# Designing a minibinder against a Flavobacterium STAS-like domain

The target was a STAS-like domain-containing protein from an unclassified Flavobacterium: MVTKNILLVEFNEILFSRKLAEKVFKEKIETELNDKNITLCFDFSGVLTITHSFADEFFKILFLNIGCDNIKEKTTFKNYSDFNKKVLITAMKNNKNIC

The starting design was a helical minibinder of 84 residues: MTDQEIVEEFIVHFDQQMDAADKLKNEGRFDEAFRIVAEQTRAIFRMLRRFKGDPARVHLHNVFLRIAQEIEAEHQRAEAEAAQ

Folding the sequences together gives this model.
């Protein structure tokens, strides 16, 4: 089991827009989904803020491609602020109906 | 008002407007979407002017410059889509 760290600040210090969430998925996530030995860690170090549109689309794409049962085994999150945590939790809850 | 509060307030409104523009584009309402994008582009340039020339705010200036670059790249892709 190998954890690959995805440093989100490499995309931008403000994670905004649905298109950016799509870019993160295509560039860093999609190719790793079929490798059962890889766990993805989303690292928010250096990220100033996350918008609702980014977070919503991020989890929508993630749930559609991984499935809700696999999220806890395949992904982890670290280094988010308390404010960004609230945005992430709201987006996750809003998209659980995909499952 | 602190710089952090100014940025956070701007970003909330900006995100709502850009999300609305995306929905209009998905409905084929490109002229309406592009007007919103143009308004937000002008708002970004106001933020750039706000932080310009202040050594303590160079980081914020660079953040908004990067946002402006991302909006321009996305607008060019959206114009190509609208022409199809």
């Amino acid at each position: 089991m190998v954890t690959k760290n995805i440093l989100l600040v490499e995309f931008n210090e403000i994670l905004f827009s649905r298109k950016l969430a799509e870019k993160v998925f295509k560039e860093k996530i999609e190719t790793e989904l079929n490798d059962k030995n890889i766990t993805l860690c989303f690292d928010f170090s250096g990220v100033l803020t996350i918008t609702h549109s980014f977070a919503d689309e991020f989890f929508k794409i993630l749930f559609l491609n991984i499935g809700c049962d696999n999220i806890k085994e395949k992904t982890t999150f670290k280094n988010y602020s308390d404010f960004n945590k609230k945005v992430l939790i709201t987006a996750m809850k809003n998209n659980k109906n995909i499952c | 008002m602190t710089d952090q509060e100014i940025v956070e307030e701007f970003i909330v409104h900006f995100d709502q407007q850009m999300d609305a523009a995306d929905k209009l584009k998905n409905e084929g309402r490109f002229d309406e979407a592009f007007r919103i994008v143009a308004e937000q582009t002008r708002a970004i340039f106001r933020m750039l002017r706000r932080f310009k020339g202040d050594p303590a705010r160079v980081h914020l200036h660079n953040v908004f410059l990067r946002i402006a670059q991302e909006i321009e790249a996305e607008h060019q892709r959206a114009e190509a889509e609208a022409a199809q």

The site on the target comprised the loop residues N12, E13, I14, F16, L48, T49, I50 and T51, and the helical residues R18, K19, H52, S53, F83 and K86. All structures and outcomes below were computed with a structural model, and none has been verified by experiment.

The binder approached with its first and third helices. On helix 1, I11 rested against target I14 and T49, and F14 against target F16. Binder D15 hydrogen-bonded to target T51 and S53, while binder D19 formed a salt bridge with target R18. From helix 3, V63, I67, E70 and E74 lay across target E13, I14, F16 and K19.

## Helix 1 and the target's T51, S53 and R18

Trial 1 changed the binder by I11→T/D15→L, and the variant ranked far worse than the starting design. The model could not place it reliably. Leucine cannot make the hydrogen bonds that D15 made to target T51 and S53, and threonine offers less nonpolar surface to target I14 and T49. Either loss could have been responsible.

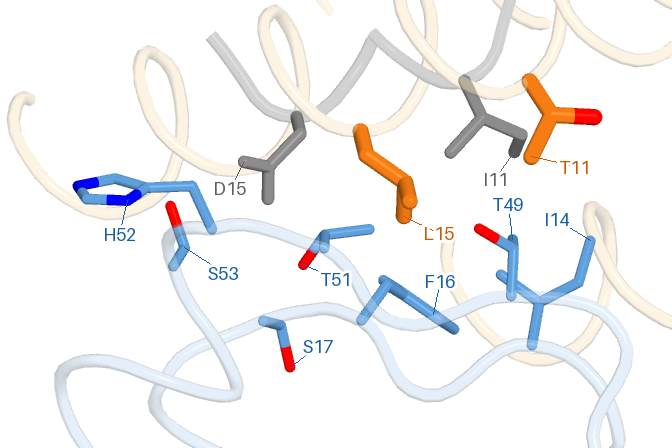
Binder I11→T/D15→L on the earlier pose near target I14, T49, T51 and S53, with old side chains gray, new ones orange and target residues blue. Each close-up shows one of several predicted models, with close polar atoms joined by dashes; the discussion ignores those that don't recur across predictions.

Trial 2 made the single change D15→E, which was predicted to be severely damaging. No dependable pose emerged, although the negative charge remained. Aspartate had reached the hydroxyls of target T51 and S53 and the backbone of S53. An extra methylene probably carries the carboxylate out of register with these partners, suggesting that length matters as well as charge.

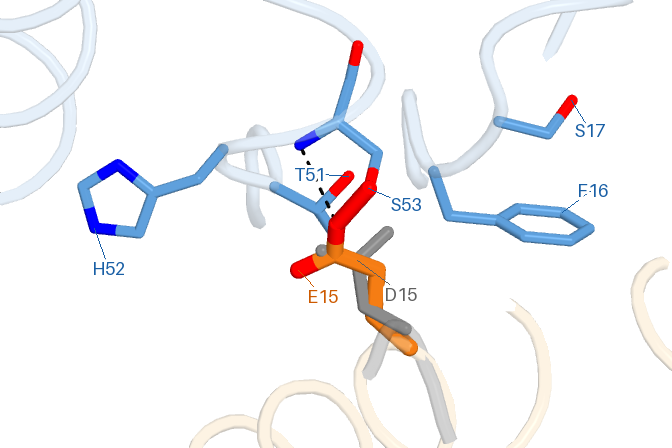
Binder D15→E beside target T51, H52 and S53.

In trial 3, D19→Y/V63→A underperformed in silico. Tyrosine gave up the salt bridge to target R18 and found no lasting partner. On helix 3, the smaller alanine still touched target I14 but no longer E13. Binder V12, L60 and F64 gained packing against target F83, L48 and I14, respectively, while binder D15 lost its hydrogen bonds. The new packing apparently did not make up for what was lost.

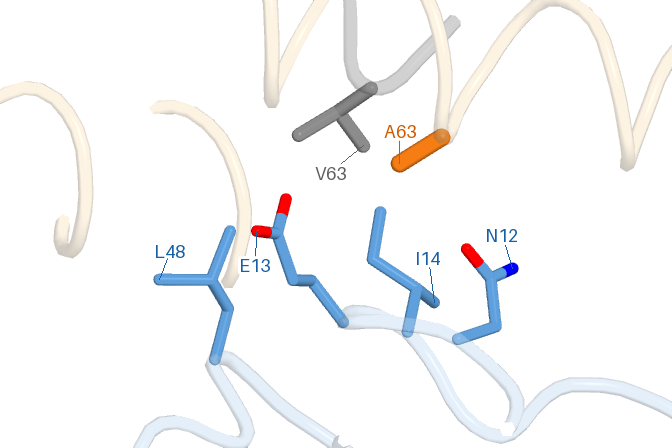
Binder V63→A near target E13, I14 and L48.

## Both helices around the target's F16

Trial 4 combined I11→L/E70→R and ranked worse. Its pose was uncertain, so new contacts could not be read. Leucine branches differently from the isoleucine that had fitted against target I14 and T49. Arginine reversed the charge of a helix 3 residue that lay on target F16, near the positive R18 and K19. Both shape and repulsion are plausible causes.

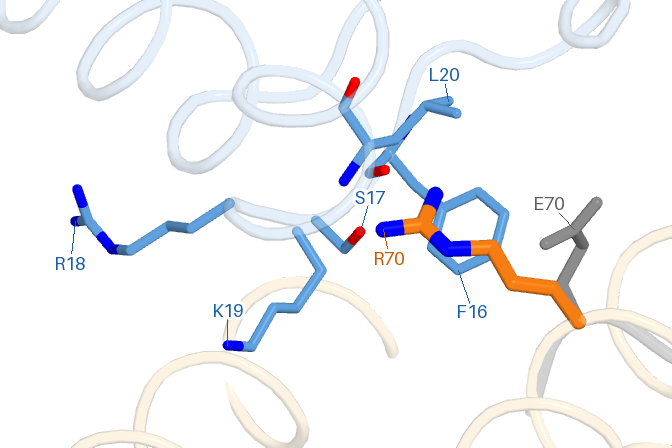
Binder E70→R on the earlier pose, with target F16, R18 and K19.

With E70→I alone, in trial 5, the design was much less likely to bind, by the model. Isoleucine might seem a natural neighbor for target F16, yet no reliable complex was predicted. Both replacements at position 70 removed a negative charge near a basic patch, which may have mattered, though the packing contact alone does not explain the result.

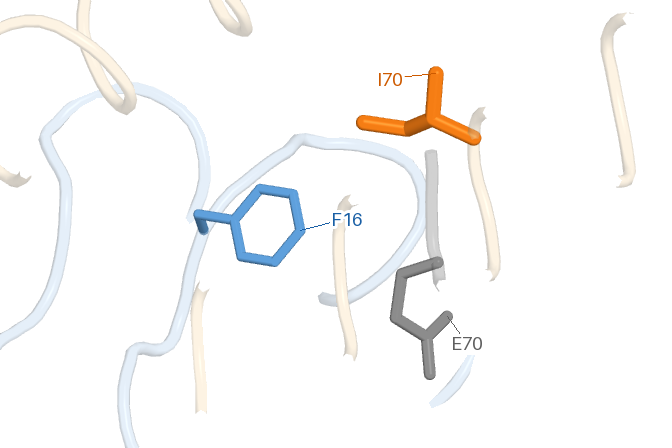
Binder E70→I on the earlier pose, next to target F16.

Trial 6, D19→E/E74→R, was computed to be strongly unfavorable. The binder's position became uncertain. Glutamate kept the charge that had paired with target R18 but altered its reach. On helix 3, arginine put a positive charge where E74 had lain against target K19, so repulsion may have contributed.

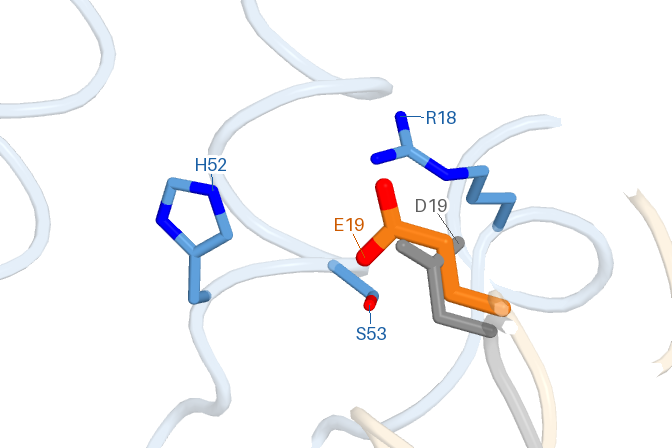
Binder D19→E on the earlier pose, with target R18, H52 and S53.

The helix 3 changes of trial 7, H59→R/I67→F, underperformed by a wide margin in silico. Binder H59 had only grazed target E13 and L48, whereas I67 had sat against target I14 and F16. Arginine could in principle pair with E13, but the model settled on no pose. A bulky ring at 67 may have crowded the interface, although that change was not tested alone.

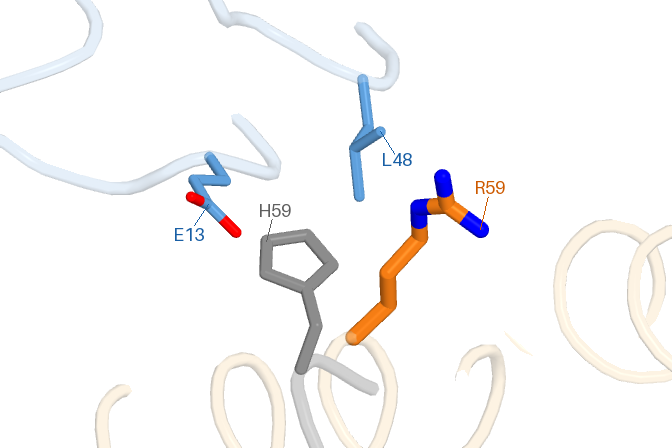
Binder H59→R on the earlier pose, near target E13 and L48.

For trial 8, F14→E/D19→N, the prediction was heavy damage. This variant also lacked a trustworthy pose. Glutamate replaced an aromatic partner of target F16 with a charge that would be costly to bury, and neutral asparagine could not preserve the salt bridge to target R18.

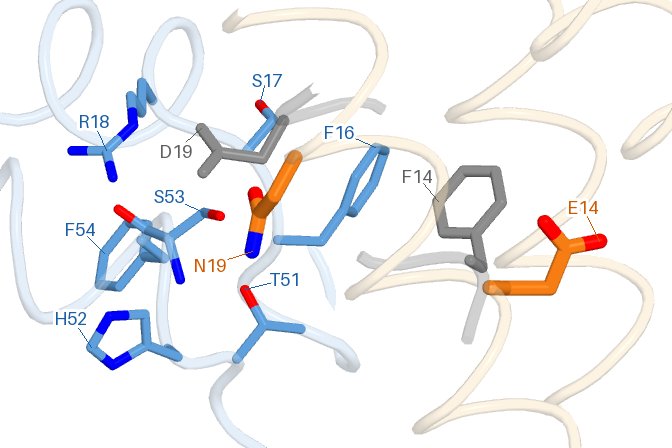
Binder F14→E/D19→N on the earlier pose, with target F16, R18, T51 and S53.

Trial 9 introduced F14→W/A43→S and outperformed the starting design in silico. The pose shifted, and where phenylalanine had touched only target F16, the larger tryptophan also reached target I14 and T51. Position 43, on helix 2, had no persistent target contact before or after. The broader ring is therefore the likelier explanation, though the changes were not separated. Both were carried forward in the best design so far.

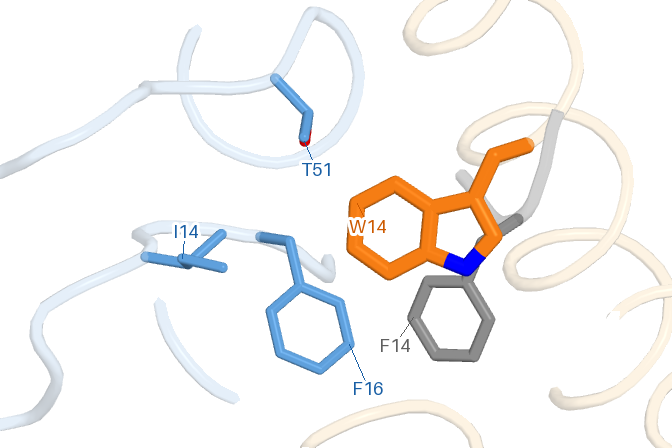
Binder F14→W with target I14, F16 and T51.

## Position 66 and the helix 1 contacts

Trial 10 applied I11→V/R66→V, and the result ranked worse than the best design so far. In that design, R66 on helix 3 formed a salt bridge with target E13 and lay against target I14 and L48. Valine, short and uncharged, merely brushed target N12 and E13 in a shifted pose. Binder V11 actually packed more closely on target T49 and T51 than I11 had, which points to the lost arginine as the probable cost.

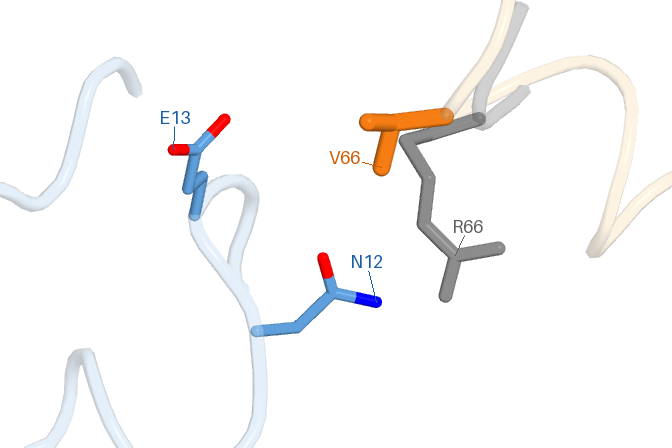
Binder R66→V near target N12 and E13, with the old binder laid onto the new pose.

In trial 11, W14→F/R66→K was computed to be very unfavorable. The pose moved, and the restored phenylalanine touched only target F16. Lysine kept the positive charge and the contact with target I14, but lost the E13 salt bridge and the packing on L48. Arginine's longer reach and broad guanidinium group may suit this spot better, although the smaller ring at 14 could share the blame.

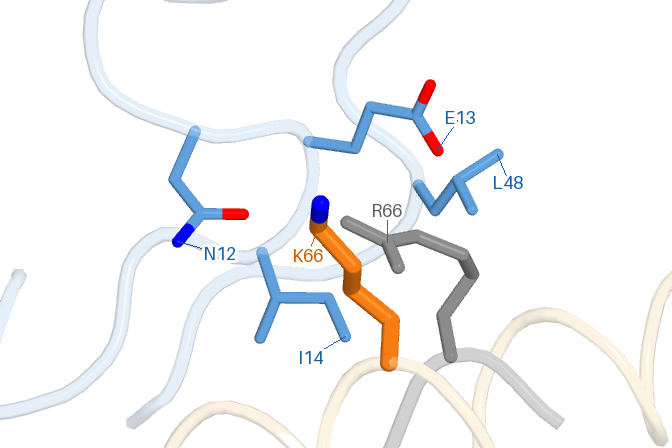
Binder R66→K with target N12, E13, I14 and L48.

Trial 12 tested Q4→W/D19→Q, which left the design far less likely to bind, by the model. No convincing placement was found. Binder Q4, early in helix 1, had made only glancing contact with target F83, while D19 had paired with target R18 and touched S53. Glutamine removed that ion pair, but an effect of the bulky tryptophan cannot be excluded.

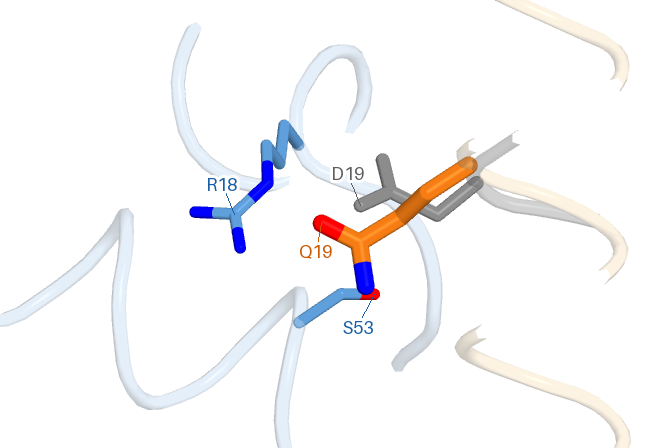
Binder D19→Q on the earlier pose, beside target R18 and S53.

Trial 13, D15→Q/R66→I, ranked far worse. The complex could not be modelled with confidence. Glutamine can form hydrogen bonds, but it is neutral and, like glutamate, longer than the aspartate that fitted target T51 and S53. Isoleucine could not maintain the salt bridge to target E13, so polar anchors on both helices were probably disturbed.

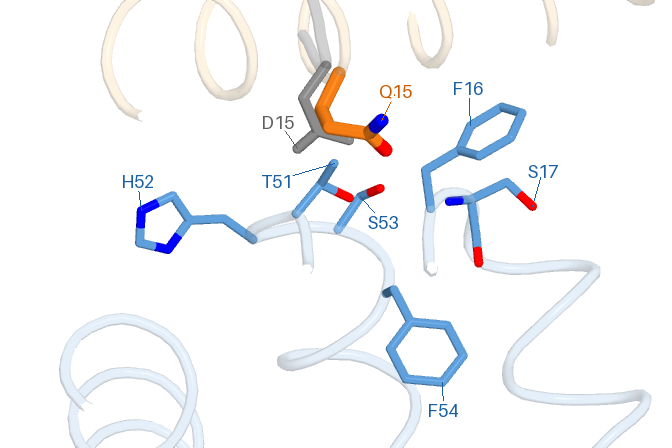
Binder D15→Q on the earlier pose, with target T51, H52 and S53.

## The rim of the interface

Trial 14 brought N26→D/E72→R, predicted to be strongly advantageous. Position 26 on helix 1 only skimmed target K19 before and after, and position 72 on helix 3 stayed out of regular contact. Binder I11 gained packing on target T49. These contacts hardly explain so large an effect. Aspartate may complement the nearby lysine's charge, or either change may steady the binder's fold. Both were retained in the best design so far.

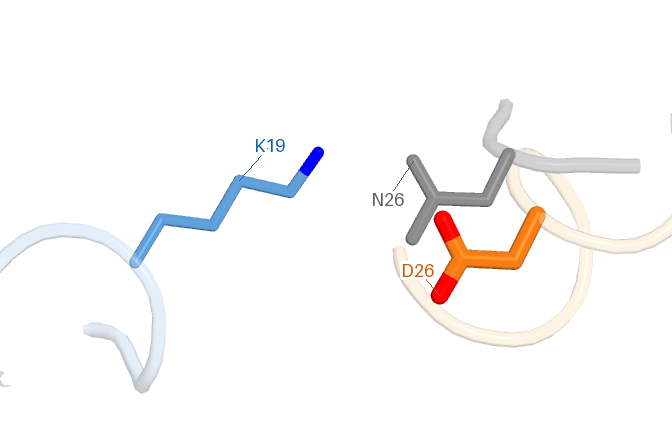
Binder N26→D near target K19.

The helix 1 change K25→R, in trial 15, was predicted to be tolerated, ranking about level with the best design so far. Neither side chain engaged the target consistently, and the charge was unchanged. Binder I67 gained contact with target I14 without clear benefit, and K25 stayed.

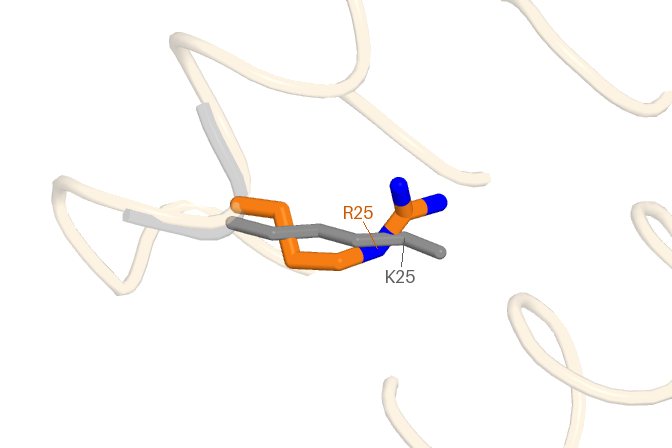
Binder K25→R, with no target residue close enough to be drawn.

Trial 16 made H61→F on helix 3 and outperformed the best design so far in silico. Neither residue had a stable target contact, but the pose shifted. Binder I11 gained packing on target F83, and binder H59 hydrogen-bonded to target E13 and packed on L48. Meanwhile, binder W14 left target I14, R66 left target L48, and E70 lost a hydrogen bond to target N12. The effect was presumably indirect, perhaps through altered packing within the binder. The change was kept.

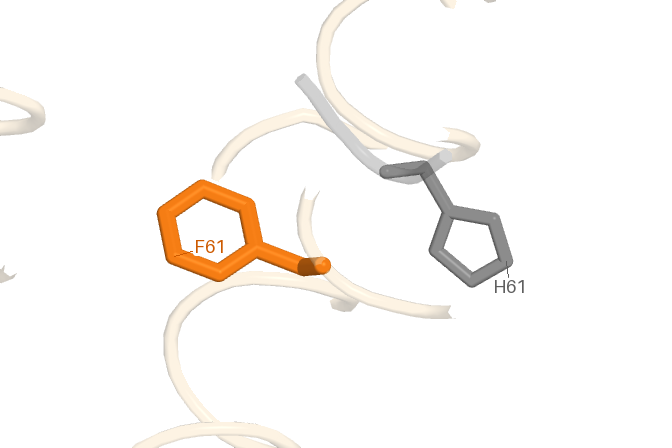
Binder H61→F with the old binder laid onto the new pose and no target residue close enough to be drawn.

## What the target asks of a binder

The best design overall carried F14→W/N26→D/A43→S/H61→F/E72→R. It ranked far better than the start, with a confidently predicted interface.

Its sequence was: MTDQEIVEEFIVHWDQQMDAADKLKDEGRFDEAFRIVAEQTRSIFRMLRRFKGDPARVHLFNVFLRIAQEIRAEHQRAEAEAAQ

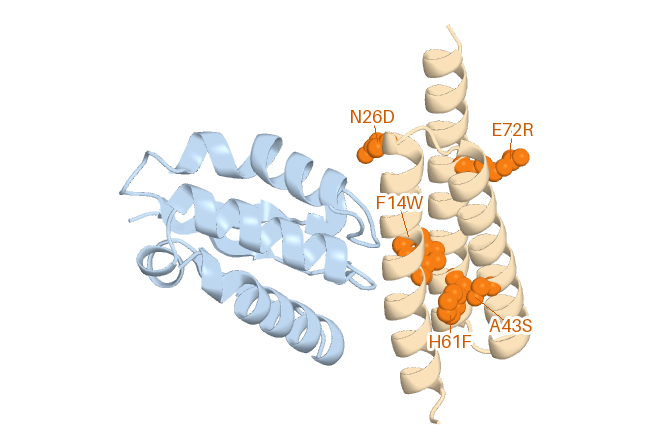
The final complex, with the target pale blue, the binder pale orange and side chains that differ from the start as orange spheres.

On helix 1, the predictions favor aspartate at 15, which finally hydrogen-bonded to target T51 and S53 and the backbone of H52 and S53. They also favor a large aromatic residue at 14, with tryptophan covering target F16 and T51, and isoleucine at 11 against target T49 and F83.

On helix 3, they favor a nonpolar face, with L60, V63, F64, I67 and I71 spread over target I14, F16, L48 and T49. Of these, only 63 and 67 were varied, and never alone. Around this core, binder D19 paired with target R18, binder E74 with target K19, and binder R66 and H59 with target E13.

The predictions argue against lengthening D15 or putting isoleucine at 70. Less certainly, because the changes came in pairs, they disfavor replacing D19 or R66, burying a charge at 14, and adding positive charge at 70 or 74. Binder K23 and K25 remained near the like charges of target R18 and K19, and neutralizing them was never tried. Finally, the predictions favor attention to residues outside the interface, since position 61 improved the ranking without any steady contact with the target.